Nanobody variants against a NIPSNAP domain-containing protein

Target, a NIPSNAP domain-containing protein from Chloroflexota (possibly a single domain of it): MAILHTRIFQAKPGQAGPLVEHFKVAIEQMKSHGMNWDTRISTDYYSGRSDRVKVEWVVEDLGDVDADVAKVMEIPEAAAFLGGWIEQLNNMINYSDADNWTIVE

Starting nanobody, numbered sequentially along the chain: QLQLVESGGGLVQAGGSMRLSCAASGFISPKTMGWHRQAPGKQRELVAKIYGDTPSYDDSVKGRFTISRDNTKNTVYLQMNSLKVEDTAVYYCAAAWPLDNSDPAYWGQGTQVTVSS

The predicted pose of the binder on its target:
């Protein structure tokens, strides 16, 4: 059963565009380690605002997300990359929210 | 859902030490783990967090508190030394989603730490 894992980031002023690129870098890094999540990045459209970036993953099990990232964290270079990536994320956003949806087919 | 359970709180004299533990029901290694505290009548505040092997601390506790993790036991620790009355609070364990270090996604129910003079 497929799950849509959704995160919505509220970007600091001027940071929504850079935040999209920041996530593209992380997604490519994770792909290089065998993560084949179905990923979508979205931004505001006719919503009366322009400061949000939505990142969505389709997964079979939320536990797979945790296990996949845990496996990558065993690689020292990848762990260092993720640490630096997360520090920069903190500088680009005010907050984030997450939710999970069962995909009905 | 990830469950977080704090333990190790209690009463301690100023200048003393105490170690808090946080047992998680699942993997913690991919997550930023943290300790927050809330004193009576105050807002909850970040005390310490750790991602991978890299800790960070609020200035009020730097040099006195140490956050650590044991990924094989899915447990996070807060070693608190040189305790002050101002450290009196409910201490909460928290976890963020992987690839996210902003607001915590999961919270424990808290453990009381009381520092007496």
């Amino acid at each position: 059963m497929a799950i849509l894992h959704t995160r919505i980031f509220q970007a600091k002023p001027g940071q929504a565009g850079p935040l999209v690129e920041h996530f593209k870098v992380a997604i490519e890094q994770m792909k290089s380690h065998g993560m084949n999540w179905d990923t979508r990045i979205s931004t505001d459209y006719y919503s009366g605002r322009s400061d949000r970036v939505k990142v969505e993953w389709v997964v079979e099990d939320l536990g797979d997300v945790d296990a996949d990232v845990a496996k990558v964290m065993e690689i020292p270079e990848a762990a260092a990359f993720l640490g630096g990536w997360i520090e920069q994320l903190n500088n680009m956003i005010n907050y984030s929210d997450a939710d999970n949806w069962t995909i009905v087919e | 859902q990830l469950q977080l359970v704090e333990s190790g709180g209690g009463l301690v004299q100023a200048g003393g030490s105490m170690r808090l533990s946080c047992a998680a029901s699942g993997f913690i290694s991919p997550k930023t783990m943290g300790w927050h505290r809330q004193a009576p009548g105050k807002q909850r505040e970040l005390v310490a967090k750790i991602y991978g092997d890299t800790p960070s601390y609020d200035d009020s506790v730097k040099g006195r508190f140490t956050i650590s993790r044991d990924n094989t036991k899915n447990t996070v620790y807060l070693q608190m030394n040189s305790l002050k009355v101002e450290d009196t609070a409910v201490y909460y364990c928290a976890a963020a989603w992987p690839l996210d270090n902003s607001d915590p996604a999961y919270w424990g129910q808290g453990t009381q730490v009381t520092v007496s003079s």

All structures and outcomes here are computed predictions, and none was confirmed by experiment.

1. The first candidate, K31Y/W97R, underperformed the starting design in silico. In the binder's CDR1, K31 had formed a salt bridge with target D66, while W97 in CDR3 had rested against target H5, R7 and A98. The candidate could not be placed reliably on the target. Losing the salt bridge was a plausible cost, but this pairing could not separate the two mutations.

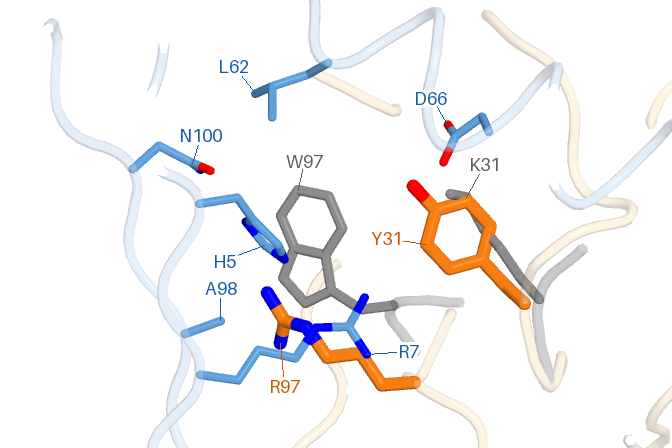
Binder K31Y/W97R laid onto the earlier pose near target H5, R7, D66 and A98, with old side chains in gray, new ones in orange and target residues in blue. Throughout, dashed lines are the polar contacts of just the one model drawn; a bond that most other predictions lack is treated as absent in the text.

2. With P30A/D103T, predicted binding was weaker than for the starting design. The binder's P30, in CDR1, had lain against the target helix at D66, V69 and A70, whereas D103 in CDR3 had only grazed target Y95 and S96. No dependable pose emerged. Alanine may have given up both the contact surface and the rigidity of proline, although D103T could also have contributed.

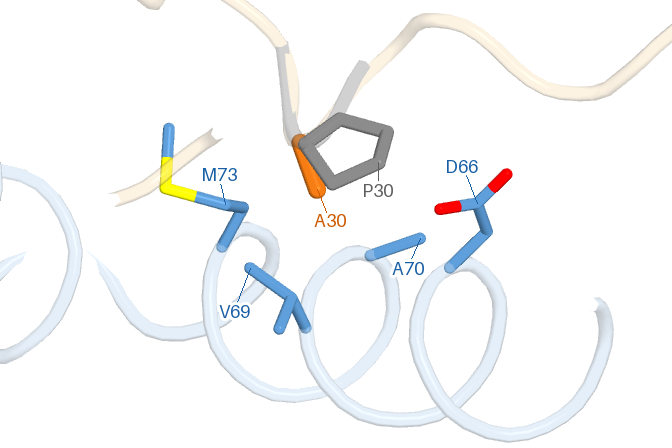
Binder P30A laid onto the earlier pose beside target D66, V69, A70 and M73.

3. Y51F was expected to be a far stronger binder and became the best design so far. This CDR2 residue met target M73, L82, G83 and I86 both before and after the mutation. Because that patch is largely nonpolar, removing the hydroxyl probably spared the cost of burying a polar group while preserving the fit of the ring.

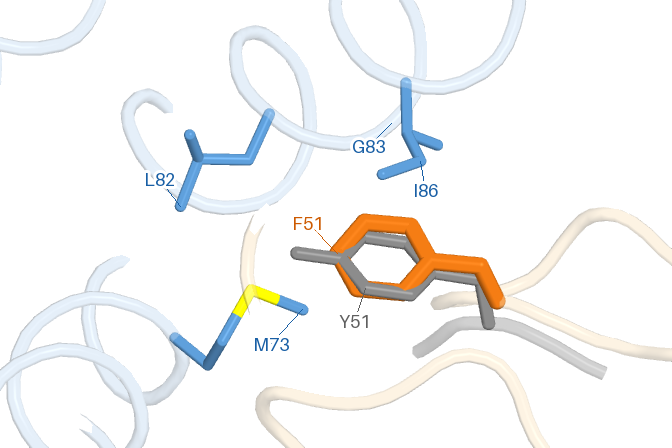
Binder Y51F among target M73, L82, G83 and I86.

4. N101K, made on the Y51F design, had far weaker predicted binding. In CDR3, N101 had touched target I86. The lysine instead hydrogen-bonded to the backbone of target N90 and I93 and lay against I93 and N94, close to the like charge of target K12. The pose shifted, and binder P98 lost its backbone hydrogen bond to target R7. Repulsion and the displaced loop may have outweighed the new contacts.

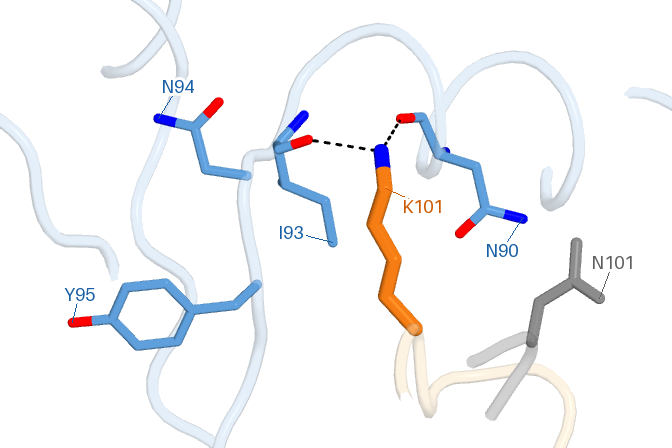
Binder N101K near target N90, I93, N94 and Y95, with the old binder laid onto the new pose.

5. L99I underperformed the best design so far by a wide margin in silico. The CDR3 leucine had reached target W37 and W85 while its backbone hydrogen-bonded to target R7. Isoleucine met target L89 instead, in a shifted pose that also drew binder F51 away from target L82. The site appeared to select for shape as well as hydrophobicity, since isoleucine differs only in where it branches.

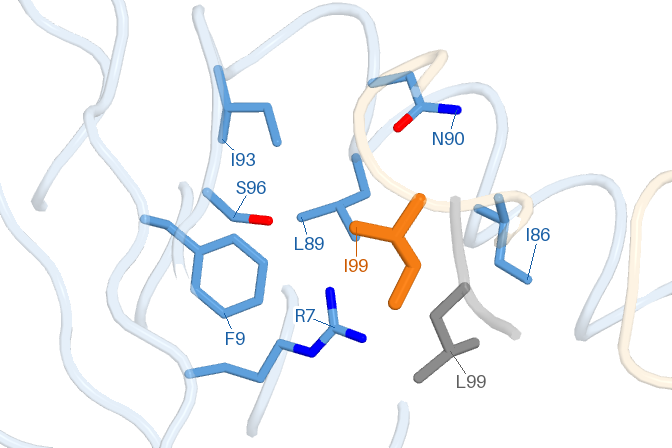
Binder L99I near target R7, F9, I86 and L89, with the old binder laid onto the new pose.

6. N101D left predicted binding about the same and was not carried forward. The aspartate kept the contact with target I86 and added a hydrogen bond to target N90. Its close resemblance to asparagine in size and shape probably explained why it was tolerated.

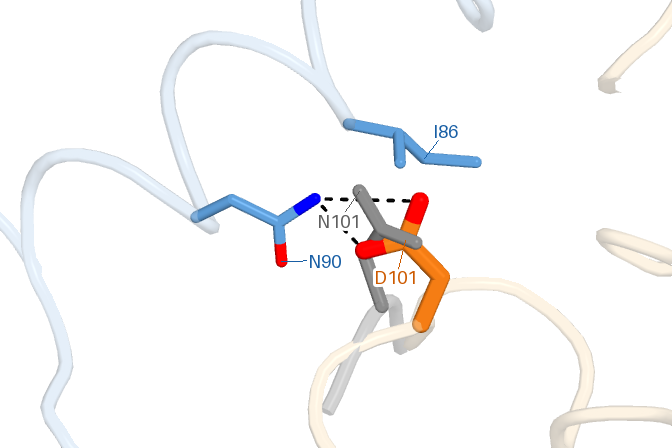
Binder N101D beside target I86 and N90.

7. For N101L, predicted binding was far weaker. Where asparagine had touched target I86, the leucine's contacts were unknown because the pose was uncertain. Taken with the lysine and aspartate results, this suggested that the position needed a short polar side chain despite its hydrophobic neighbor.

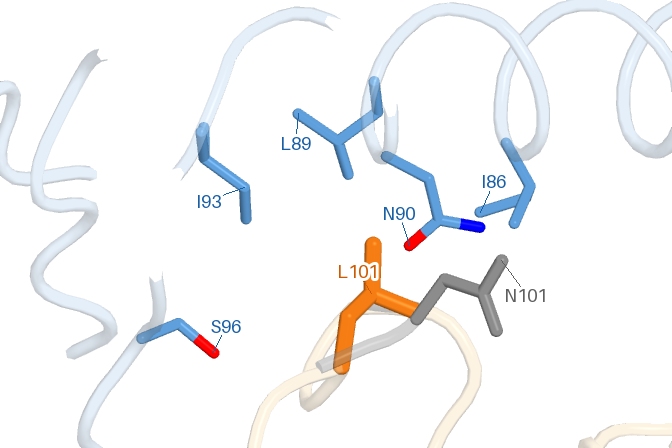
Binder N101L with target I86, L89, N90, I93 and S96.

8. F27V performed about level with the best design so far in silico and was not kept. The CDR1 phenylalanine had covered target A67 and A70, whereas valine only brushed target D66. Elsewhere, binder P98 gained contact with target V69. The aromatic ring at this position therefore seemed dispensable.

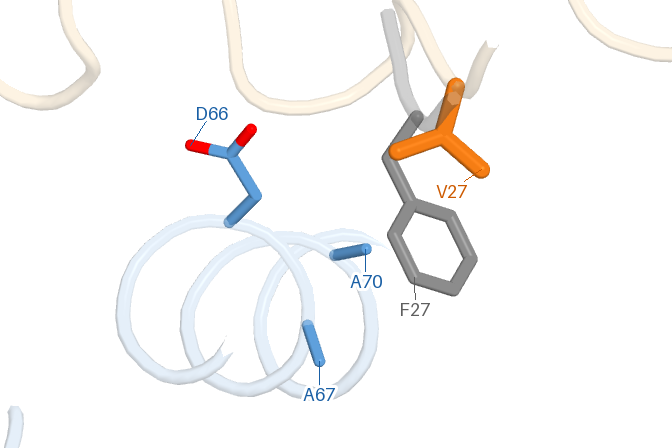
Binder F27V beside target D66, A67 and A70.

9. The L99M/S102I candidate was expected to be a far weaker binder. M99 touched target L82 and W85 but lacked the leucine's contact with target W37 and its backbone hydrogen bond to target R7. Further along CDR3, I102 gave up the serine's hydrogen bonds to target S96 and lay against target N90, I93 and Y95. Either mutation could have been responsible, though the losses at position 99 echoed those of L99I.

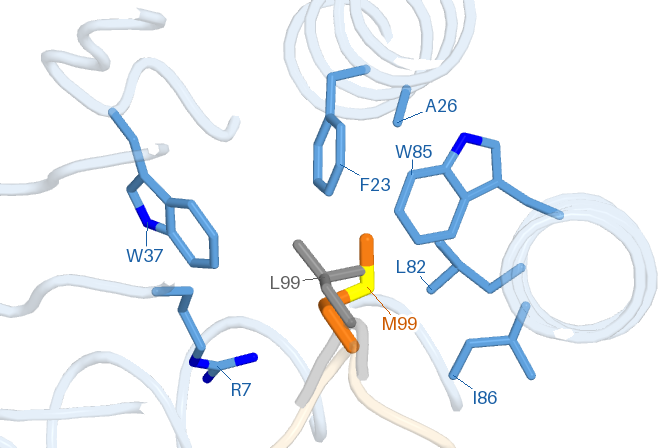
Binder L99M with target R7, W37, L82 and W85.

10. P98N greatly weakened predicted binding. The CDR3 proline had sat against target V65 and D66 and made a backbone hydrogen bond to target R7, linking a helix and a strand. With asparagine, the complex could not be modelled with confidence. The proline ring may have held the loop in the shape that this hydrogen bond required.

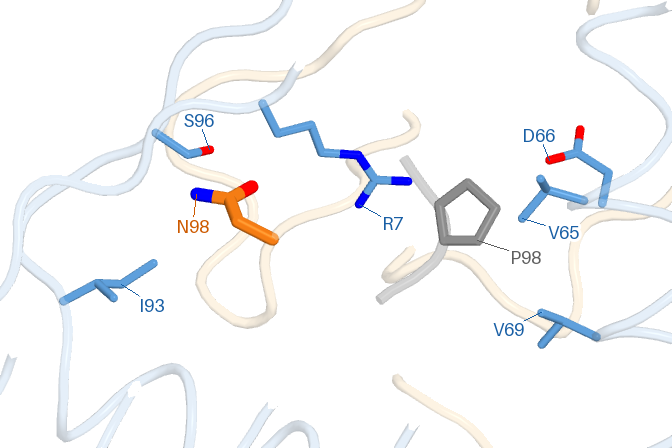
Binder P98N laid onto the earlier pose near target R7, V65, D66 and V69.

11. D100V fell far short of the best design so far in silico. This CDR3 aspartate had contacted target F9 and hydrogen-bonded to target S96, and the valine candidate had no trustworthy placement. Valine's side chain cannot accept a hydrogen bond, so the loss of a polar anchor on the target's strands was a likely cause.

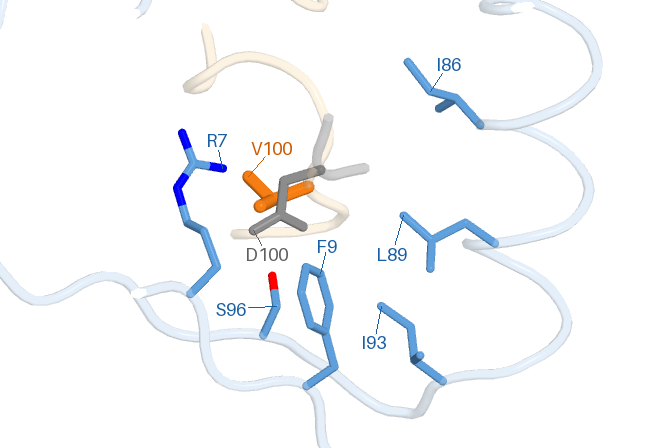
Binder D100V with target R7, F9, I93 and S96.

12. With F51L, the nanobody was expected to be a much weaker binder. The phenylalanine had spanned target M73, L82, G83 and I86, and its replacement left the pose in doubt. Leucine is also nonpolar, which suggested that this patch needed the breadth of a flat ring too.

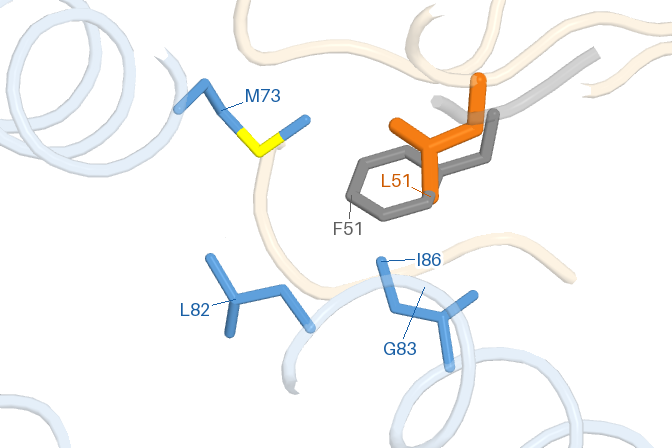
Binder F51L among target M73, L82, G83 and I86.

13. P30F/F51Y underperformed heavily in silico. It put a bulky ring where binder P30 had fitted against target D66, V69 and A70, and restored the hydroxyl beside the patch around target L82. No reliable contacts could be read. Tyrosine had already proved less favorable at position 51, so the share due to P30F remained unknown.

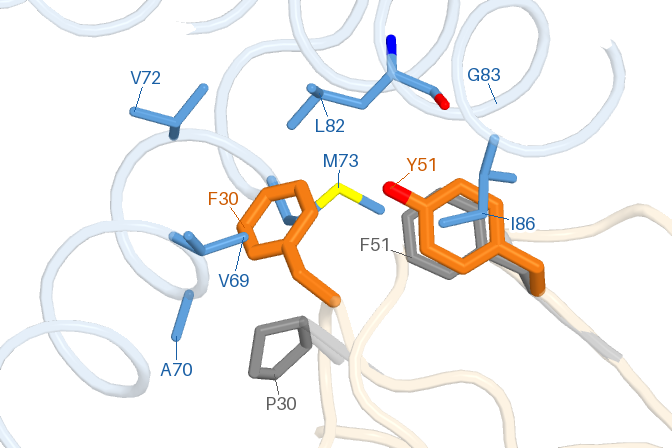
Binder P30F/F51Y laid onto the earlier pose near target V69, A70, M73, L82 and I86.

14. F27L/S102G gave stronger predicted binding and became the best design so far, with Y51F retained. L27 touched target D66 instead of A67 and A70. G102 made no lasting contact, giving up the serine's interactions with target Y95 and S96. Meanwhile, binder D100 gained a salt bridge with target R7, binder P98 traded target V65 for V69, and binder N101 traded target I86 for I93. Glycine may have let CDR3 settle more favorably, but neither mutation was tested alone.

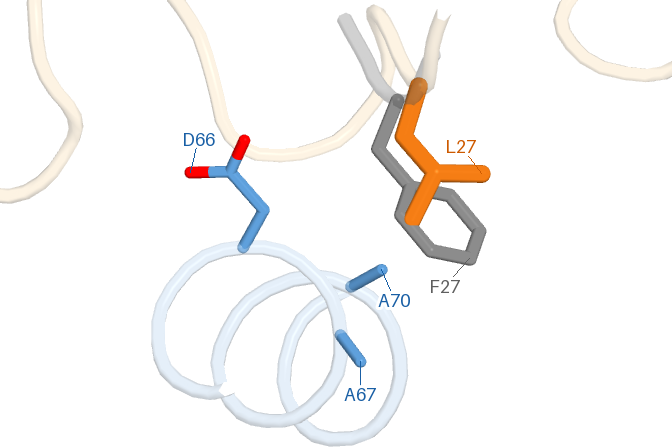
Binder F27L beside target D66, A67 and A70.

15. W97R outperformed that design in silico and was carried forward. Arginine kept the tryptophan's contacts with target R7 and A98, lost the one with target H5, and brought a like charge close to R7. These contacts did not explain the gain. The result cast suspicion on K31Y in the first candidate, although the surrounding binder sequence had since changed.

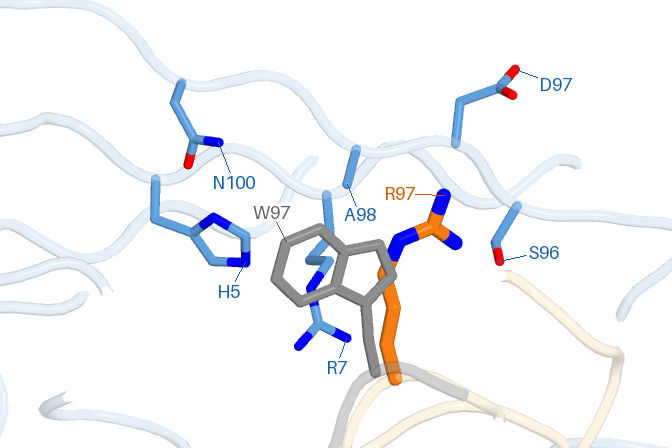
Binder W97R with target H5, R7, D97 and A98.

16. Predicted binding for G52R/D103P was far weaker than for the best design so far. G52 in CDR2 had only skimmed target M73, and binder D103 had been at the fringe of target N90 and N94. The new pose was uncertain, and such light contacts explained little. Arginine might have crowded the neighboring binder F51, or proline might have distorted CDR3.

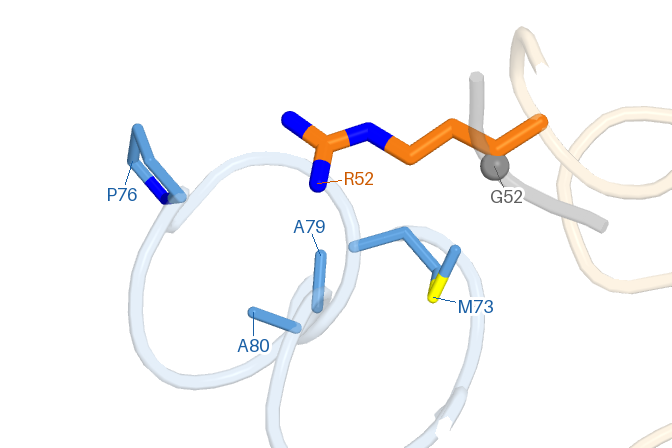
Binder G52R near target M73, P76, A79 and A80.

17. S29M was expected to be a far weaker binder. The CDR1 serine had made only glancing contact with target A70 and M73, and the methionine candidate found no convincing placement. A long side chain may have crowded the helix or altered the loop, but the contacts did not settle the cause.

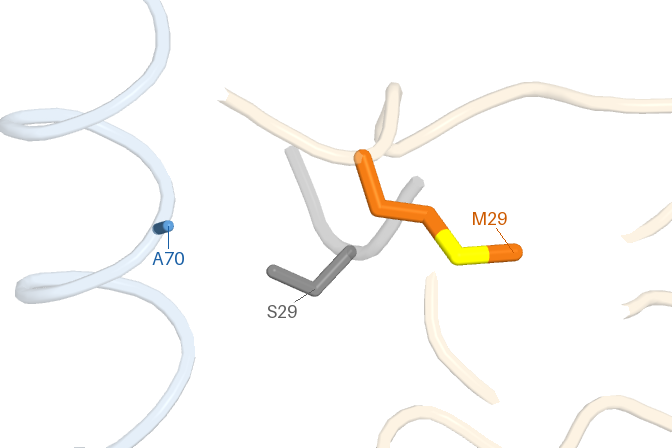
Binder S29M laid onto the earlier pose beside target A70.

18. D100M sharply underperformed in silico. Methionine lay across target R7, F9, S96 and D97, but the aspartate's salt bridge to R7 and hydrogen bond to S96 were gone. Binder L99 also exchanged target W85 for L82, and binder N101 moved its hydrogen bond from target N90 to S96. As with valine, a nonpolar side chain seemed a poor substitute for the carboxylate.

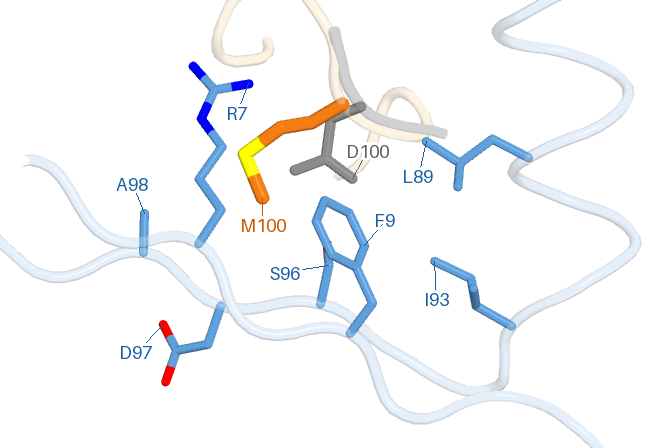
Binder D100M with target R7, F9, S96 and D97.

19. F51H/N101S made predicted binding far weaker. Binder F51 had occupied the patch of target M73, L82, G83 and I86, while binder N101 had touched target L89, N90 and I93 and hydrogen-bonded to N90. Neither replacement held a consistent contact, and binder L99 lost target W85. Histidine may have been too polar, or serine too short, and their effects could not be separated.

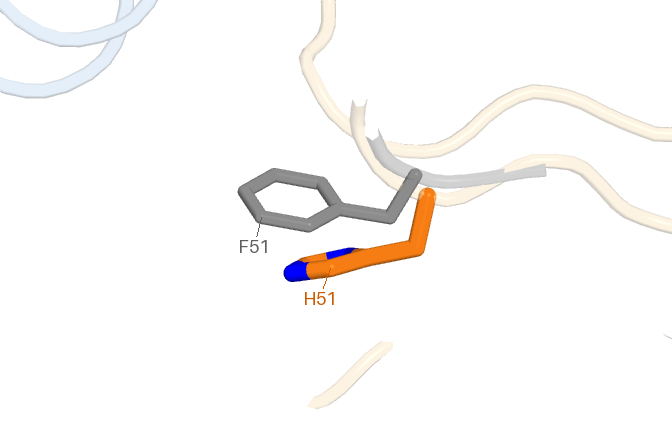
Binder F51H, with the old binder laid onto the new pose.

The best design overall was candidate 15, which carried F27L/Y51F/W97R/S102G. It was expected to be a far stronger binder than the starting design, and its interface was predicted with confidence.

Final sequence: QLQLVESGGGLVQAGGSMRLSCAASGLISPKTMGWHRQAPGKQRELVAKIFGDTPSYDDSVKGRFTISRDNTKNTVYLQMNSLKVEDTAVYYCAAARPLDNGDPAYWGQGTQVTVSS

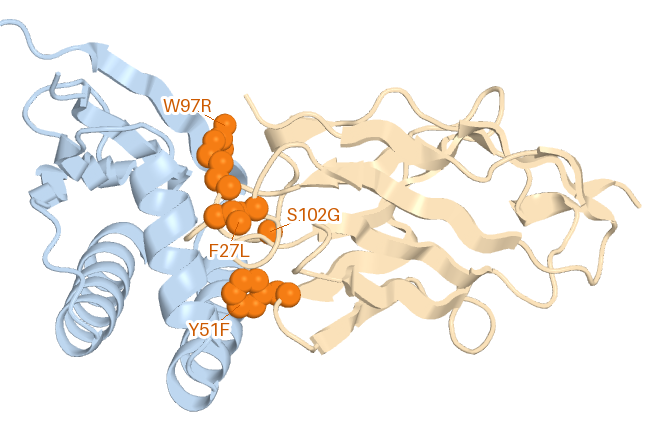
The whole final complex, with the target in pale blue, the binder in pale orange and the side chains that differ from the start as orange spheres.

Against this target, the predictions favored an interface carried by binder F51 and the CDR3 stretch from P98 to N101. Position 51 did best with a nonpolar aromatic ring against target M73, L82, G83 and I86. Positions 98 and 99 favored proline and leucine, both hydrogen-bonded through the backbone to target R7, with the leucine reaching target W37, V69 and W85. Position 100 favored aspartate, paired with target R7 and S96, and position 101 a short polar residue, asparagine or aspartate, near target N90.

Around that core, the best design kept binder P30 against the target helix and binder K31 in a salt bridge with target D66, although neither was varied alone. Position 27 did not need an aromatic ring, arginine was preferred to tryptophan at 97, and glycine at 102 was favored together with leucine at 27. The predictions argued against tyrosine or leucine at 51, even a conservative isoleucine at 99, nonpolar residues at 100, and lysine or leucine at 101. Light contact was also no sign of room to spare, since candidates that enlarged binder S29 or G52, the latter alongside D103P, fared far worse in silico.